A glycine lies partway along a helix of this bacterial transcriptional regulator, leaving a gap where most residues would present a side chain. Around it runs a largely helical surface of hydrophobic and charged residues, and the binder being designed against the protein is a nanobody.

Target sequence: MKDIDTKKSSITRLRKIEGQIKGIQRMVEEDKYCADILTQIVAAKSALNKVGGIILENYTKNCIKKDIIEGKDSEEAIQNLINIIIKYNN

Starting nanobody: QVQLVESGGGLVQAGGSLRLSCAASESGFIILRMGWFRQAPGPEREFVATINSDDGTTYYRNSVKGRFTISRDNAKNTVYLQMNNMKPEDTAVYYCAAVARTLIGPIRIEVYWGQGTQVTVSS

Predicted structure:
């Protein structure tokens, strides 16, 4: 249930971000004002960070068990989680 | 904010036992997972044990399985690390860690660390 909801929400948000990226491409192609292009880049960056937060929460809660079942040891899985969280917030 | 306060460290003879405690206080966050890491003289903190706050599932570093037990007080945001049959190799600064998400607003996932408590195992 929760994994399915996270998947659907993430895909929906990513599709919207895809549209935002395509819009930015058109602005660059049409030589739109640089500040306007950067404003749209900031919006897309923010939207992608939100998707990342949703996925990372699910990973923290639910996906570590899969990693261990698929052969990663507990130390590797947990250290990877910590490293990903630190990288993602930077 | 999440604040973590460790206690229970000290000096113990090889084969002995210690119990570490970590009390968590949070404002505006929900703790998803807690755990213990340790750092001996060397470059990196190493994972020791973790517990999922939702279902209580635990995982351990292989070298401590059967000797260390992580547990949680269900009524409190407090985790414990019971360390039995301790070895000189267990000597390190032990850090409590928590992975937490924001309670309201945009989702942020963060790692919080305590200040550490020294554990020394003498032969």
């Amino acid at each position: 249930m929760k994994d399915i909801d996270t998947k659907k929400s993430s895909i929906t948000r990513l599709r919207k971000i895809e549209g935002q990226i395509k819009g930015i491409q058109r602005m660059v192609e049409e030589d739109k004002y640089c500040a306007d292009i950067l404003t749209q880049i900031v919006a897309a960056k923010s939207a992608l960070n939100k998707v990342g937060g949703i996925i990372l929460e699910n990973y923290t809660k639910n996906c570590i068990k899969k990693d261990i079942i698929e052969g990663k040891d507990s130390e590797e899985a947990i250290q990877n989680l910590i490293n990903i969280i630190i990288k993602y917030n930077n | 904010q999440v604040q973590l306060v460790e206690s229970g460290g000290g000096l113990v003879q090889a084969g002995g036992s210690l119990r570490l405690s970590c009390a968590a206080s949070e404002s505006g966050f929900i703790i998803l997972r807690m755990g213990w890491f340790r750092q001996a003289p060397g470059p990196e903190r190493e994972f020791v044990a973790t517990i999922n706050s939702d279902d209580g599932t635990t995982y351990y570093r292989n070298s401590v399985k059967g000797r260390f037990t992580i547990s949680r007080d269900n009524a409190k945001n407090t985790v414990y690390l019971q360390m039995n049959n301790m070895k000189p190799e267990d000597t390190a600064v032990y850090y409590c860690a928590a992975v937490a998400r924001t309670l309201i607003g945009p989702i942020r996932i963060e790692v919080y660390w305590g200040q550490g408590t020294q554990v020394t195992v003498s032969s």

Every structure and outcome here comes from computation, and none rests on a measured affinity. Residues are numbered sequentially along each chain, without an antibody numbering scheme. All substitutions are in the nanobody, and each mutant is built on and compared with the baseline, the best design so far.

What does Y59→K + V111→W do to the starting design?

Result: The pair is predicted to impair binding. It replaces a CDR2 aromatic ring with a positive charge and adds bulk to CDR3. Neither the starting design nor the mutant settles into a reliable pose, so contacts cannot explain the difference.

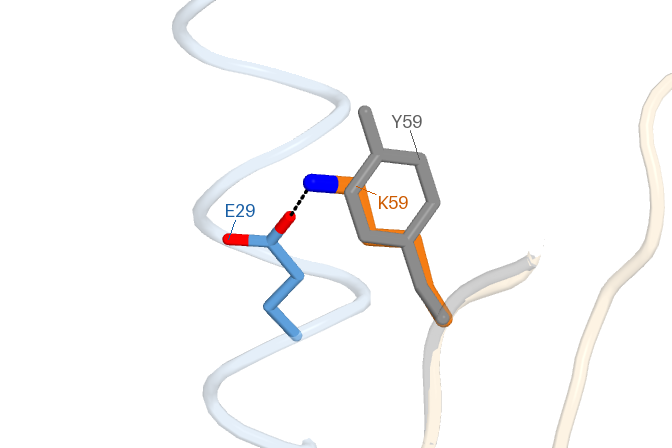
Y59→K near the target's E29, with the old binder laid onto the new pose, the old side chain in gray, the new one in orange and target residues in blue. The close-ups each come from a single predicted structure, whose polar contacts are dashed; the text follows the consensus of the predictions, so the two can differ.

How does CDR3 respond to R101→W + E110→K?

Result: These substitutions are predicted to destabilize the complex. One exchanges a charge for a large ring and the other reverses a charge, but the nanobody's placement is too uncertain to say which matters.

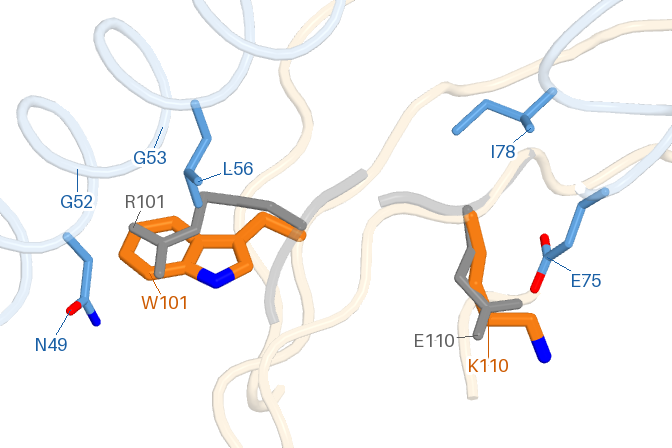
R101→W + E110→K, with the old binder laid onto the new pose, beside target residues including N49, L56, E75 and I78.

What about L32→I + E110→W?

Result: This mutant is predicted to be tolerated, with no clear gain. Reshaping a hydrophobic side chain in CDR1 and adding tryptophan to CDR3 leaves the pose unresolved. The starting design stays as the baseline.

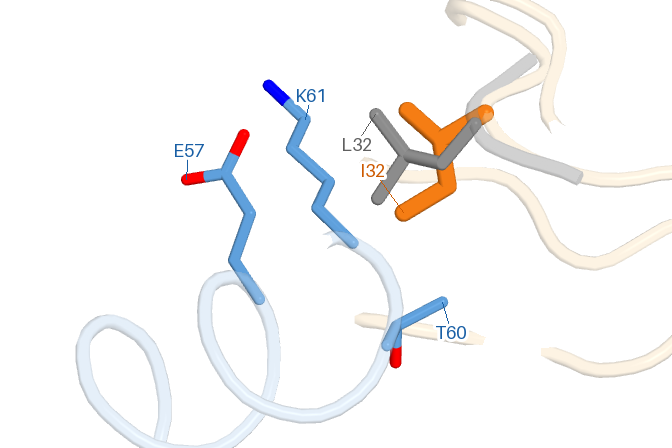
L32→I beside the target's E57, T60 and K61.

Where does Y59→L + I109→D lead?

Result: The combination is predicted to be damaging. CDR2 loses a ring, and a hydrophobic CDR3 residue becomes an acid. Burying a carboxylate is generally costly, but there is no trustworthy pose to show whether that happens here.

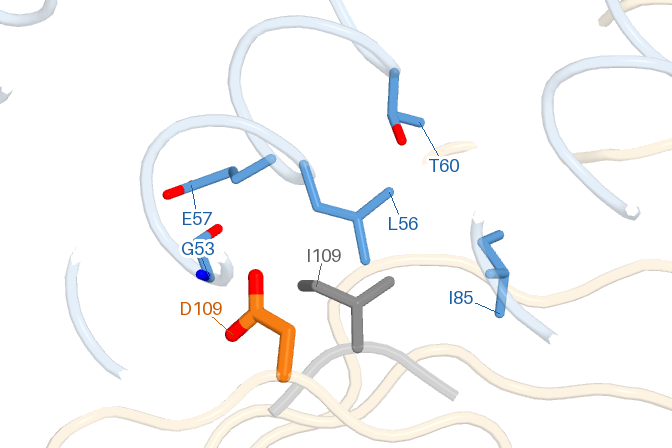
I109→D with the target's G53, L56, E57, T60 and I85.

What follows from R33→P + I107→W?

Result: Binding is predicted to be impaired. Proline restricts the CDR1 backbone and tryptophan enlarges a CDR3 side chain. With the docking still uncertain, the loss has no clear structural explanation.

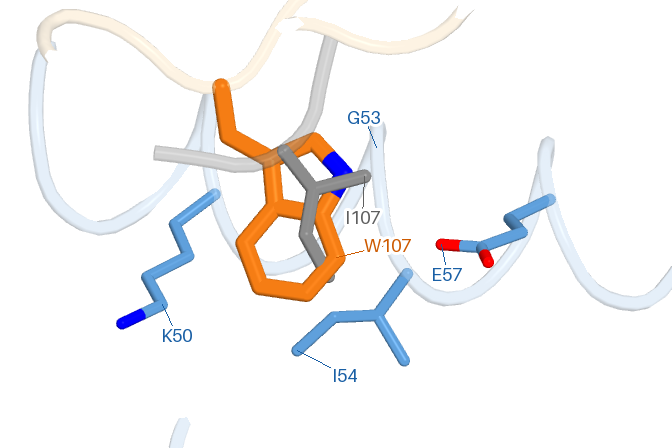
I107→W near the target's K50, G53, I54 and E57.

How does V99→I + I107→Y fare?

Result: The pair is predicted to stabilize the complex, and it becomes the baseline. The nanobody now takes up a well-defined pose. In CDR3, I99 rests against the target's T60, L81 and I85, while Y107 lies over the target's K50, G53 and I54 and hydrogen bonds to its E57.

Both fits make chemical sense. Isoleucine extends further into a hydrophobic patch than valine, and tyrosine can lay its ring in the space above the glycine while offering a hydroxyl to the acid. They arrive together, so neither gets sole credit.

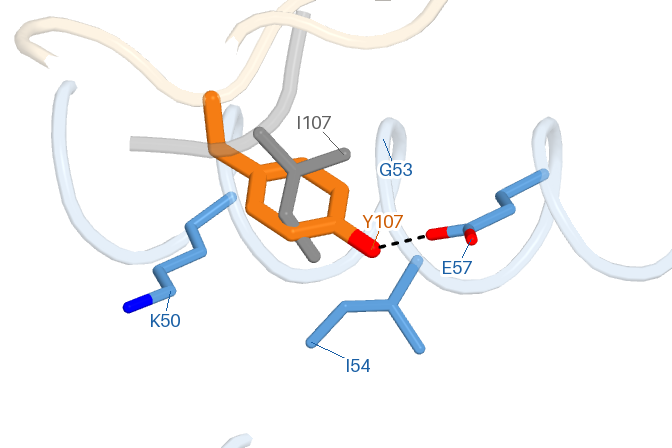
I107→Y with the target's K50, G53, I54 and E57.

What happens with L32→E + Y107→I?

Result: This mutant is predicted to impair binding. In CDR1, L32 packed against the target's E57, T60 and K61. Glutamate gains a hydrogen bond to T60 and a salt bridge to K61, but brings its negative charge close to E57.

Returning nanobody position 107 to isoleucine gives up the hydrogen bond to the target's E57 and the packing on its K50 and I54. Other nanobody residues also lose polar links to the target's T60 and K61. Repulsion and the missing tyrosine could both contribute.

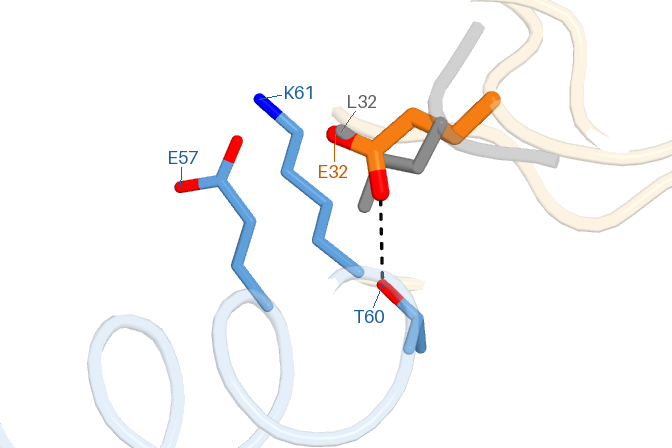
L32→E among the target's E57, T60 and K61.

What is the effect of D54→E + R108→S?

Result: The substitutions are predicted to be damaging. D54 in CDR2 formed a salt bridge with the target's K61, whereas the longer glutamate pairs with the target's K2. In CDR3, R108 leaned on the target's N89, which serine only grazes. The nanobody's F37 also loses the target's I82, and these losses seem to outweigh new CDR3 packing on that residue.

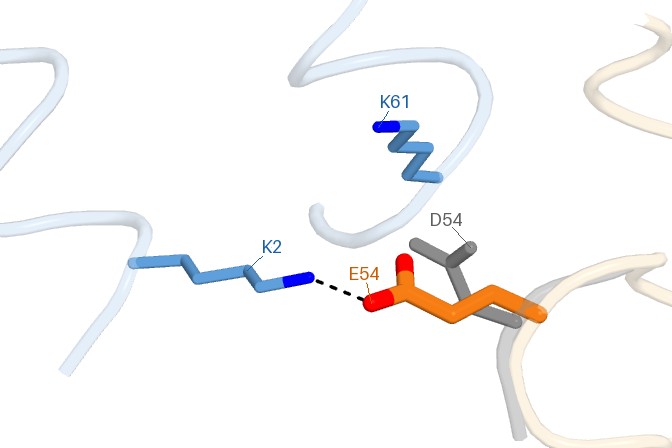
D54→E with the target's K2 and K61.

What does T50→S + N52→S do in CDR2?

Result: The smaller side chains are predicted to be tolerated, and the baseline stays. The nanobody's T50 packed on the target's I78, which serine hardly reaches, and N52's hydrogen bond to the backbone of the target's K61 disappears. Other links to the target's T60 and K61 go too, while the nanobody's V111 picks up the target's I82. The lost polar contacts apparently contribute little, or are offset.

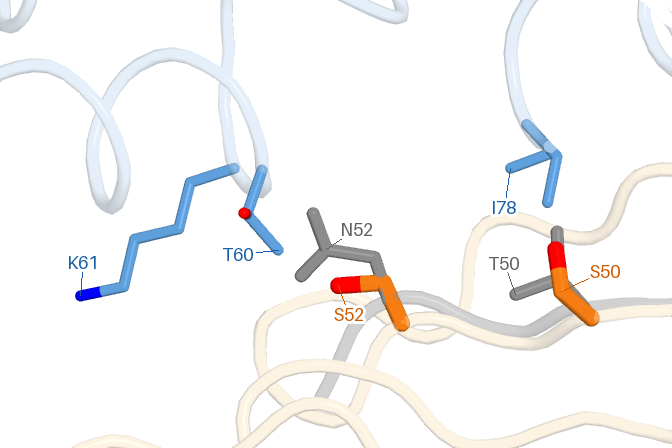
T50→S + N52→S near the target's T60, K61 and I78.

How does the complex take N52→F + I109→V?

Result: The pair is predicted to improve binding and is carried forward. Phenylalanine in CDR2 trades the hydrogen bond to the backbone of the target's K61 for packing on its I64 and K65. An isoleucine and the hydrocarbon stem of a lysine are suitable neighbors for a ring. Nearby, the nanobody's D54 switches its salt bridge from the target's K61 to K65.

In CDR3, V109 keeps its packing on the target's L56 and E57 and its backbone hydrogen bond to N89, exchanging contact with I85 for G53. The new ring is a plausible source of the gain, though it is not tested alone.

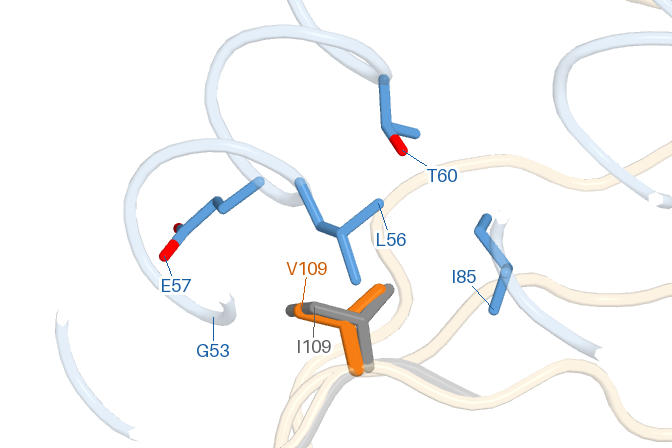
I109→V with the target's G53, L56, E57, T60 and I85.

What comes of R33→M + V111→L?

Result: This mutant is predicted to stabilize the complex substantially, making it the new baseline. R33 in CDR1 hydrogen bonded to the backbone of the target's T60, while methionine has no lasting contact. In CDR3, V111 touched the target's I82 and I85, and the longer leucine covers I82 and I86.

The nanobody's F52 now also reaches the target's T60 and I78, and its T50 regains I78. Removing a bulky charge may let CDR2 settle onto the hydrophobic surface, and leucine may fit the isoleucines better. The two effects cannot be separated.

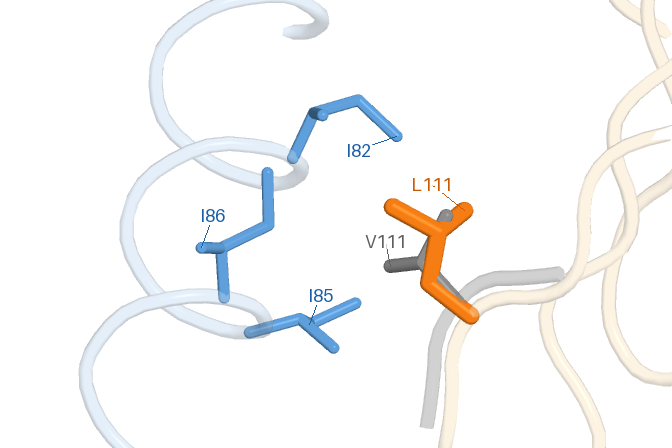
V111→L against the target's I82, I85 and I86.

What difference does G28→D + S53→A make?

Result: The pair is predicted to be neutral for binding and is not kept. Neither the CDR1 position nor the CDR2 position holds a steady contact with the target, before or after. A new hydrogen bond from the nanobody's R108 to the target's N89 brings no clear benefit.

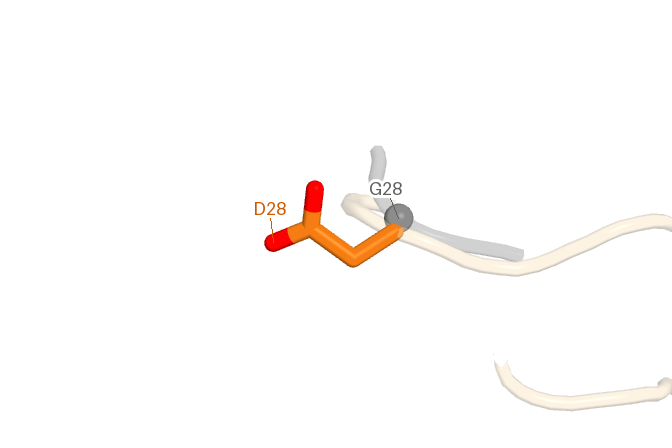
G28→D, with no target residue close enough to be drawn.

How does Y59→L + R101→L compare?

Result: The two leucines are predicted to destabilize the complex. Y59 in CDR2 spanned the target's K65, I68 and S74, and leucine gives up K65 while picking up I78. In CDR3, L101 still touches the target's E57 but cannot make arginine's salt bridge. The nanobody's F52 also slips off the target's T60 and I78. A lost charge pair and a less snug ring may both count.

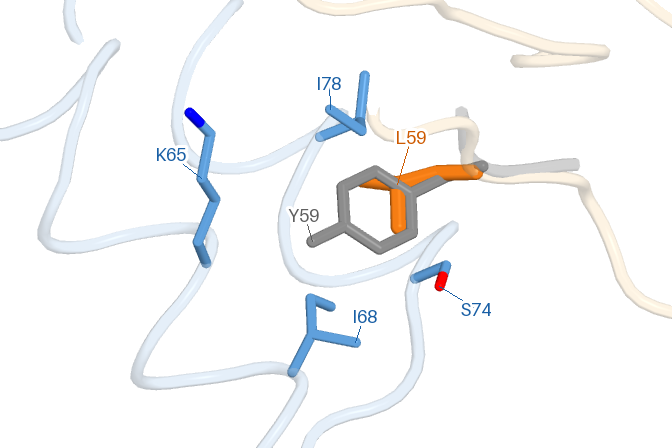
Y59→L with the target's K65, I68, S74 and I78.

What happens to CDR2 with F52→L + D55→E?

Result: Binding is predicted to be impaired. The nanobody's F52 covered the target's T60, I64, K65 and I78, but leucine keeps only T60. The nanobody's E55 preserves aspartate's salt bridge to the target's K65, although neighboring D54 loses its own. The reduced packing suggests that this spot needs a broad side chain as well as a hydrophobic one.

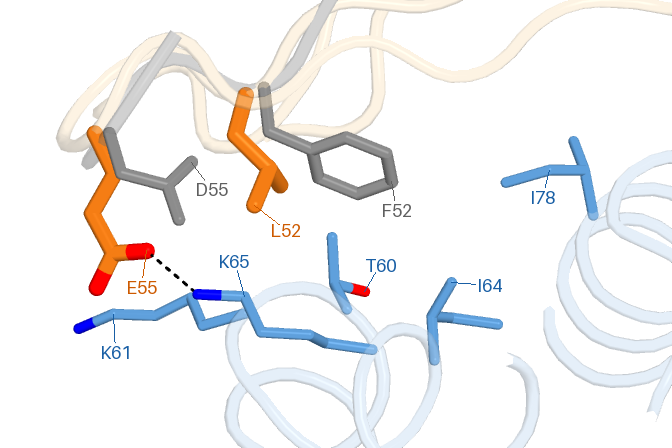
F52→L + D55→E beside the target's T60, K61, I64, K65 and I78.

How does R101→N + Y107→K play out in CDR3?

Result: The combination is predicted to be damaging. Asparagine replaces arginine's salt bridge to the target's E57 with a hydrogen bond, and lysine supplies a new bridge to the same acid. However, tyrosine's packing over the target's K50, G53 and I54 is gone. Moving the positive charge apparently cannot make up for leaving that surface uncovered.

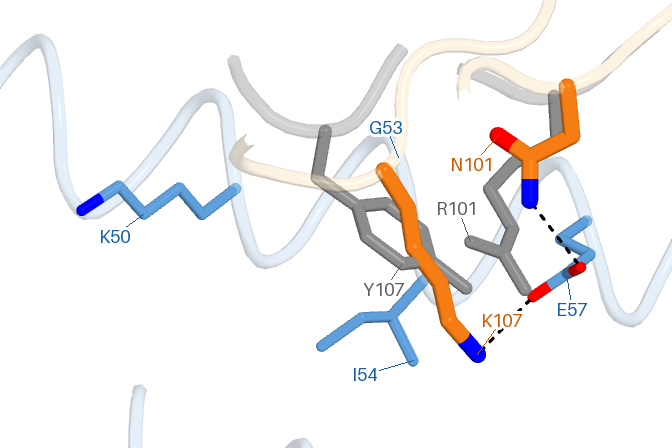
R101→N + Y107→K with the target's K50, G53, I54 and E57.

What is the outcome of F52→R + Y107→N?

Result: This mutant is predicted to impair binding severely. Arginine in CDR2 packs on the target's K61 and hydrogen bonds to its backbone, but abandons phenylalanine's hydrophobic contacts and puts a positive charge near the target's K65. In CDR3, asparagine only brushes the target's K50 and G53 and lacks the hydrogen bond to E57. Losing both rings while adding repulsion probably accounts for the size of the drop.

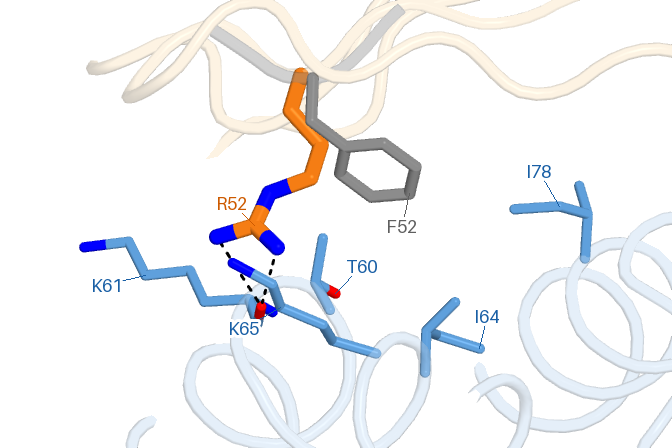
F52→R among the target's T60, K61, I64, K65 and I78.

And F52→L + Y59→N?

Result: The pair is predicted to destabilize the complex. This time the nanobody's L52 holds only the target's K65. Asparagine loses tyrosine's contact with that lysine and scarcely meets the target's I68 and S74. The nanobody's M33 moves in against the target's T60 and L81, evidently without compensating for the smaller CDR2 side chains.

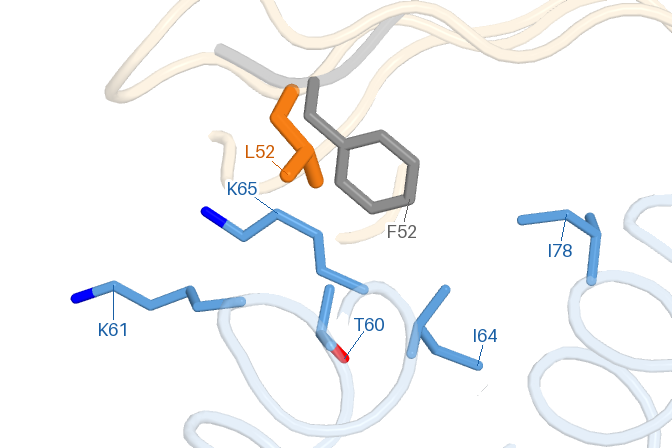
F52→L with the target's T60, K61, I64, K65 and I78.

What does I99→M + R101→K do?

Result: These CDR3 substitutions are predicted to be highly damaging. Methionine touches the same target residues as isoleucine, T60, L81 and I85. Lysine retains the salt bridge to the target's E57, but its charge lies close to the target's K61. The nanobody's L32 also loses the target's K61, and its T50 loses I78. Repulsion and methionine's flexibility may play a part, though the contacts do not fully explain so large a loss.

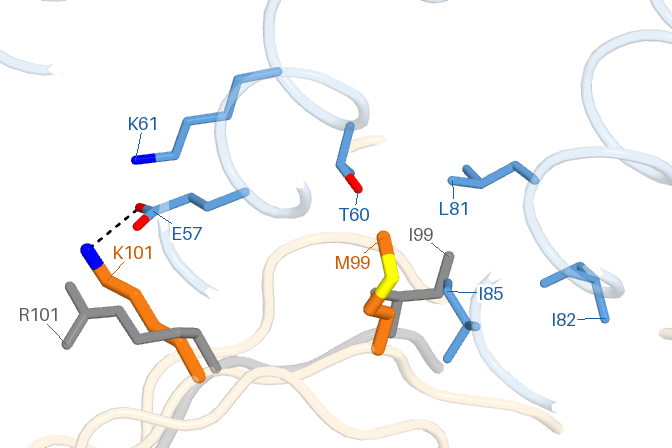
I99→M + R101→K with the target's E57, T60, K61, L81, I82 and I85.

The best design overall carries R33→M + N52→F + V99→I + I107→Y + I109→V + V111→L. It has a confidently modelled interface and is predicted to bind far better than the starting nanobody.

Final nanobody: QVQLVESGGGLVQAGGSLRLSCAASESGFIILMMGWFRQAPGPEREFVATIFSDDGTTYYRNSVKGRFTISRDNAKNTVYLQMNNMKPEDTAVYYCAAIARTLIGPYRVELYWGQGTQVTVSS

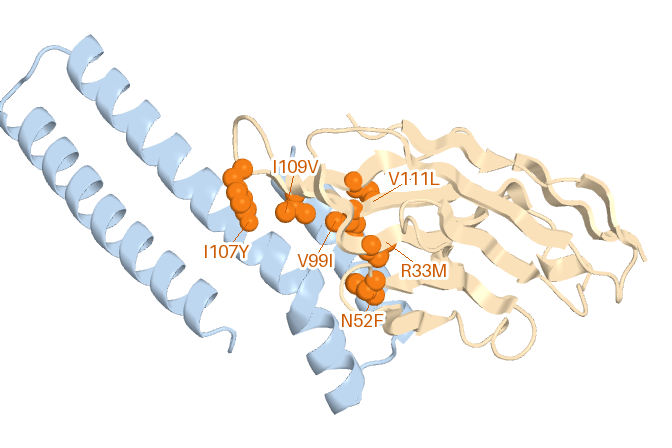
The whole final complex, with the target in pale blue, the binder in pale orange and the side chains that differ from the start as orange spheres.

For this target, the predictions favor hydrophobic coverage of the helices with well-placed charges alongside, although paired substitutions leave each residue's share uncertain. Aromatic rings suit three nanobody positions: F52 over the target's T60, I64, K65 and I78, Y107 over its K50, G53 and I54, and Y59 along its K65, I68 and S74. Branched hydrophobic side chains suit the nanobody's I99 against the target's L81 and I85, L111 against its I82 and I86, and V109 against its L56, with a backbone hydrogen bond to its N89. An uncharged methionine at nanobody position 33 accompanies the largest predicted gain.

The favored charge pairs join the nanobody's R101 to the target's E57, the nanobody's D54 and D55 to the target's K65, and the framework's R61 to the target's E75. The predictions argue against shrinking the rings or trading them for polar side chains. They also disfavor charges that land beside a like charge on the target: an acid at nanobody position 32 near E57, arginine at 52 near K65, or lysine at 101 near K61.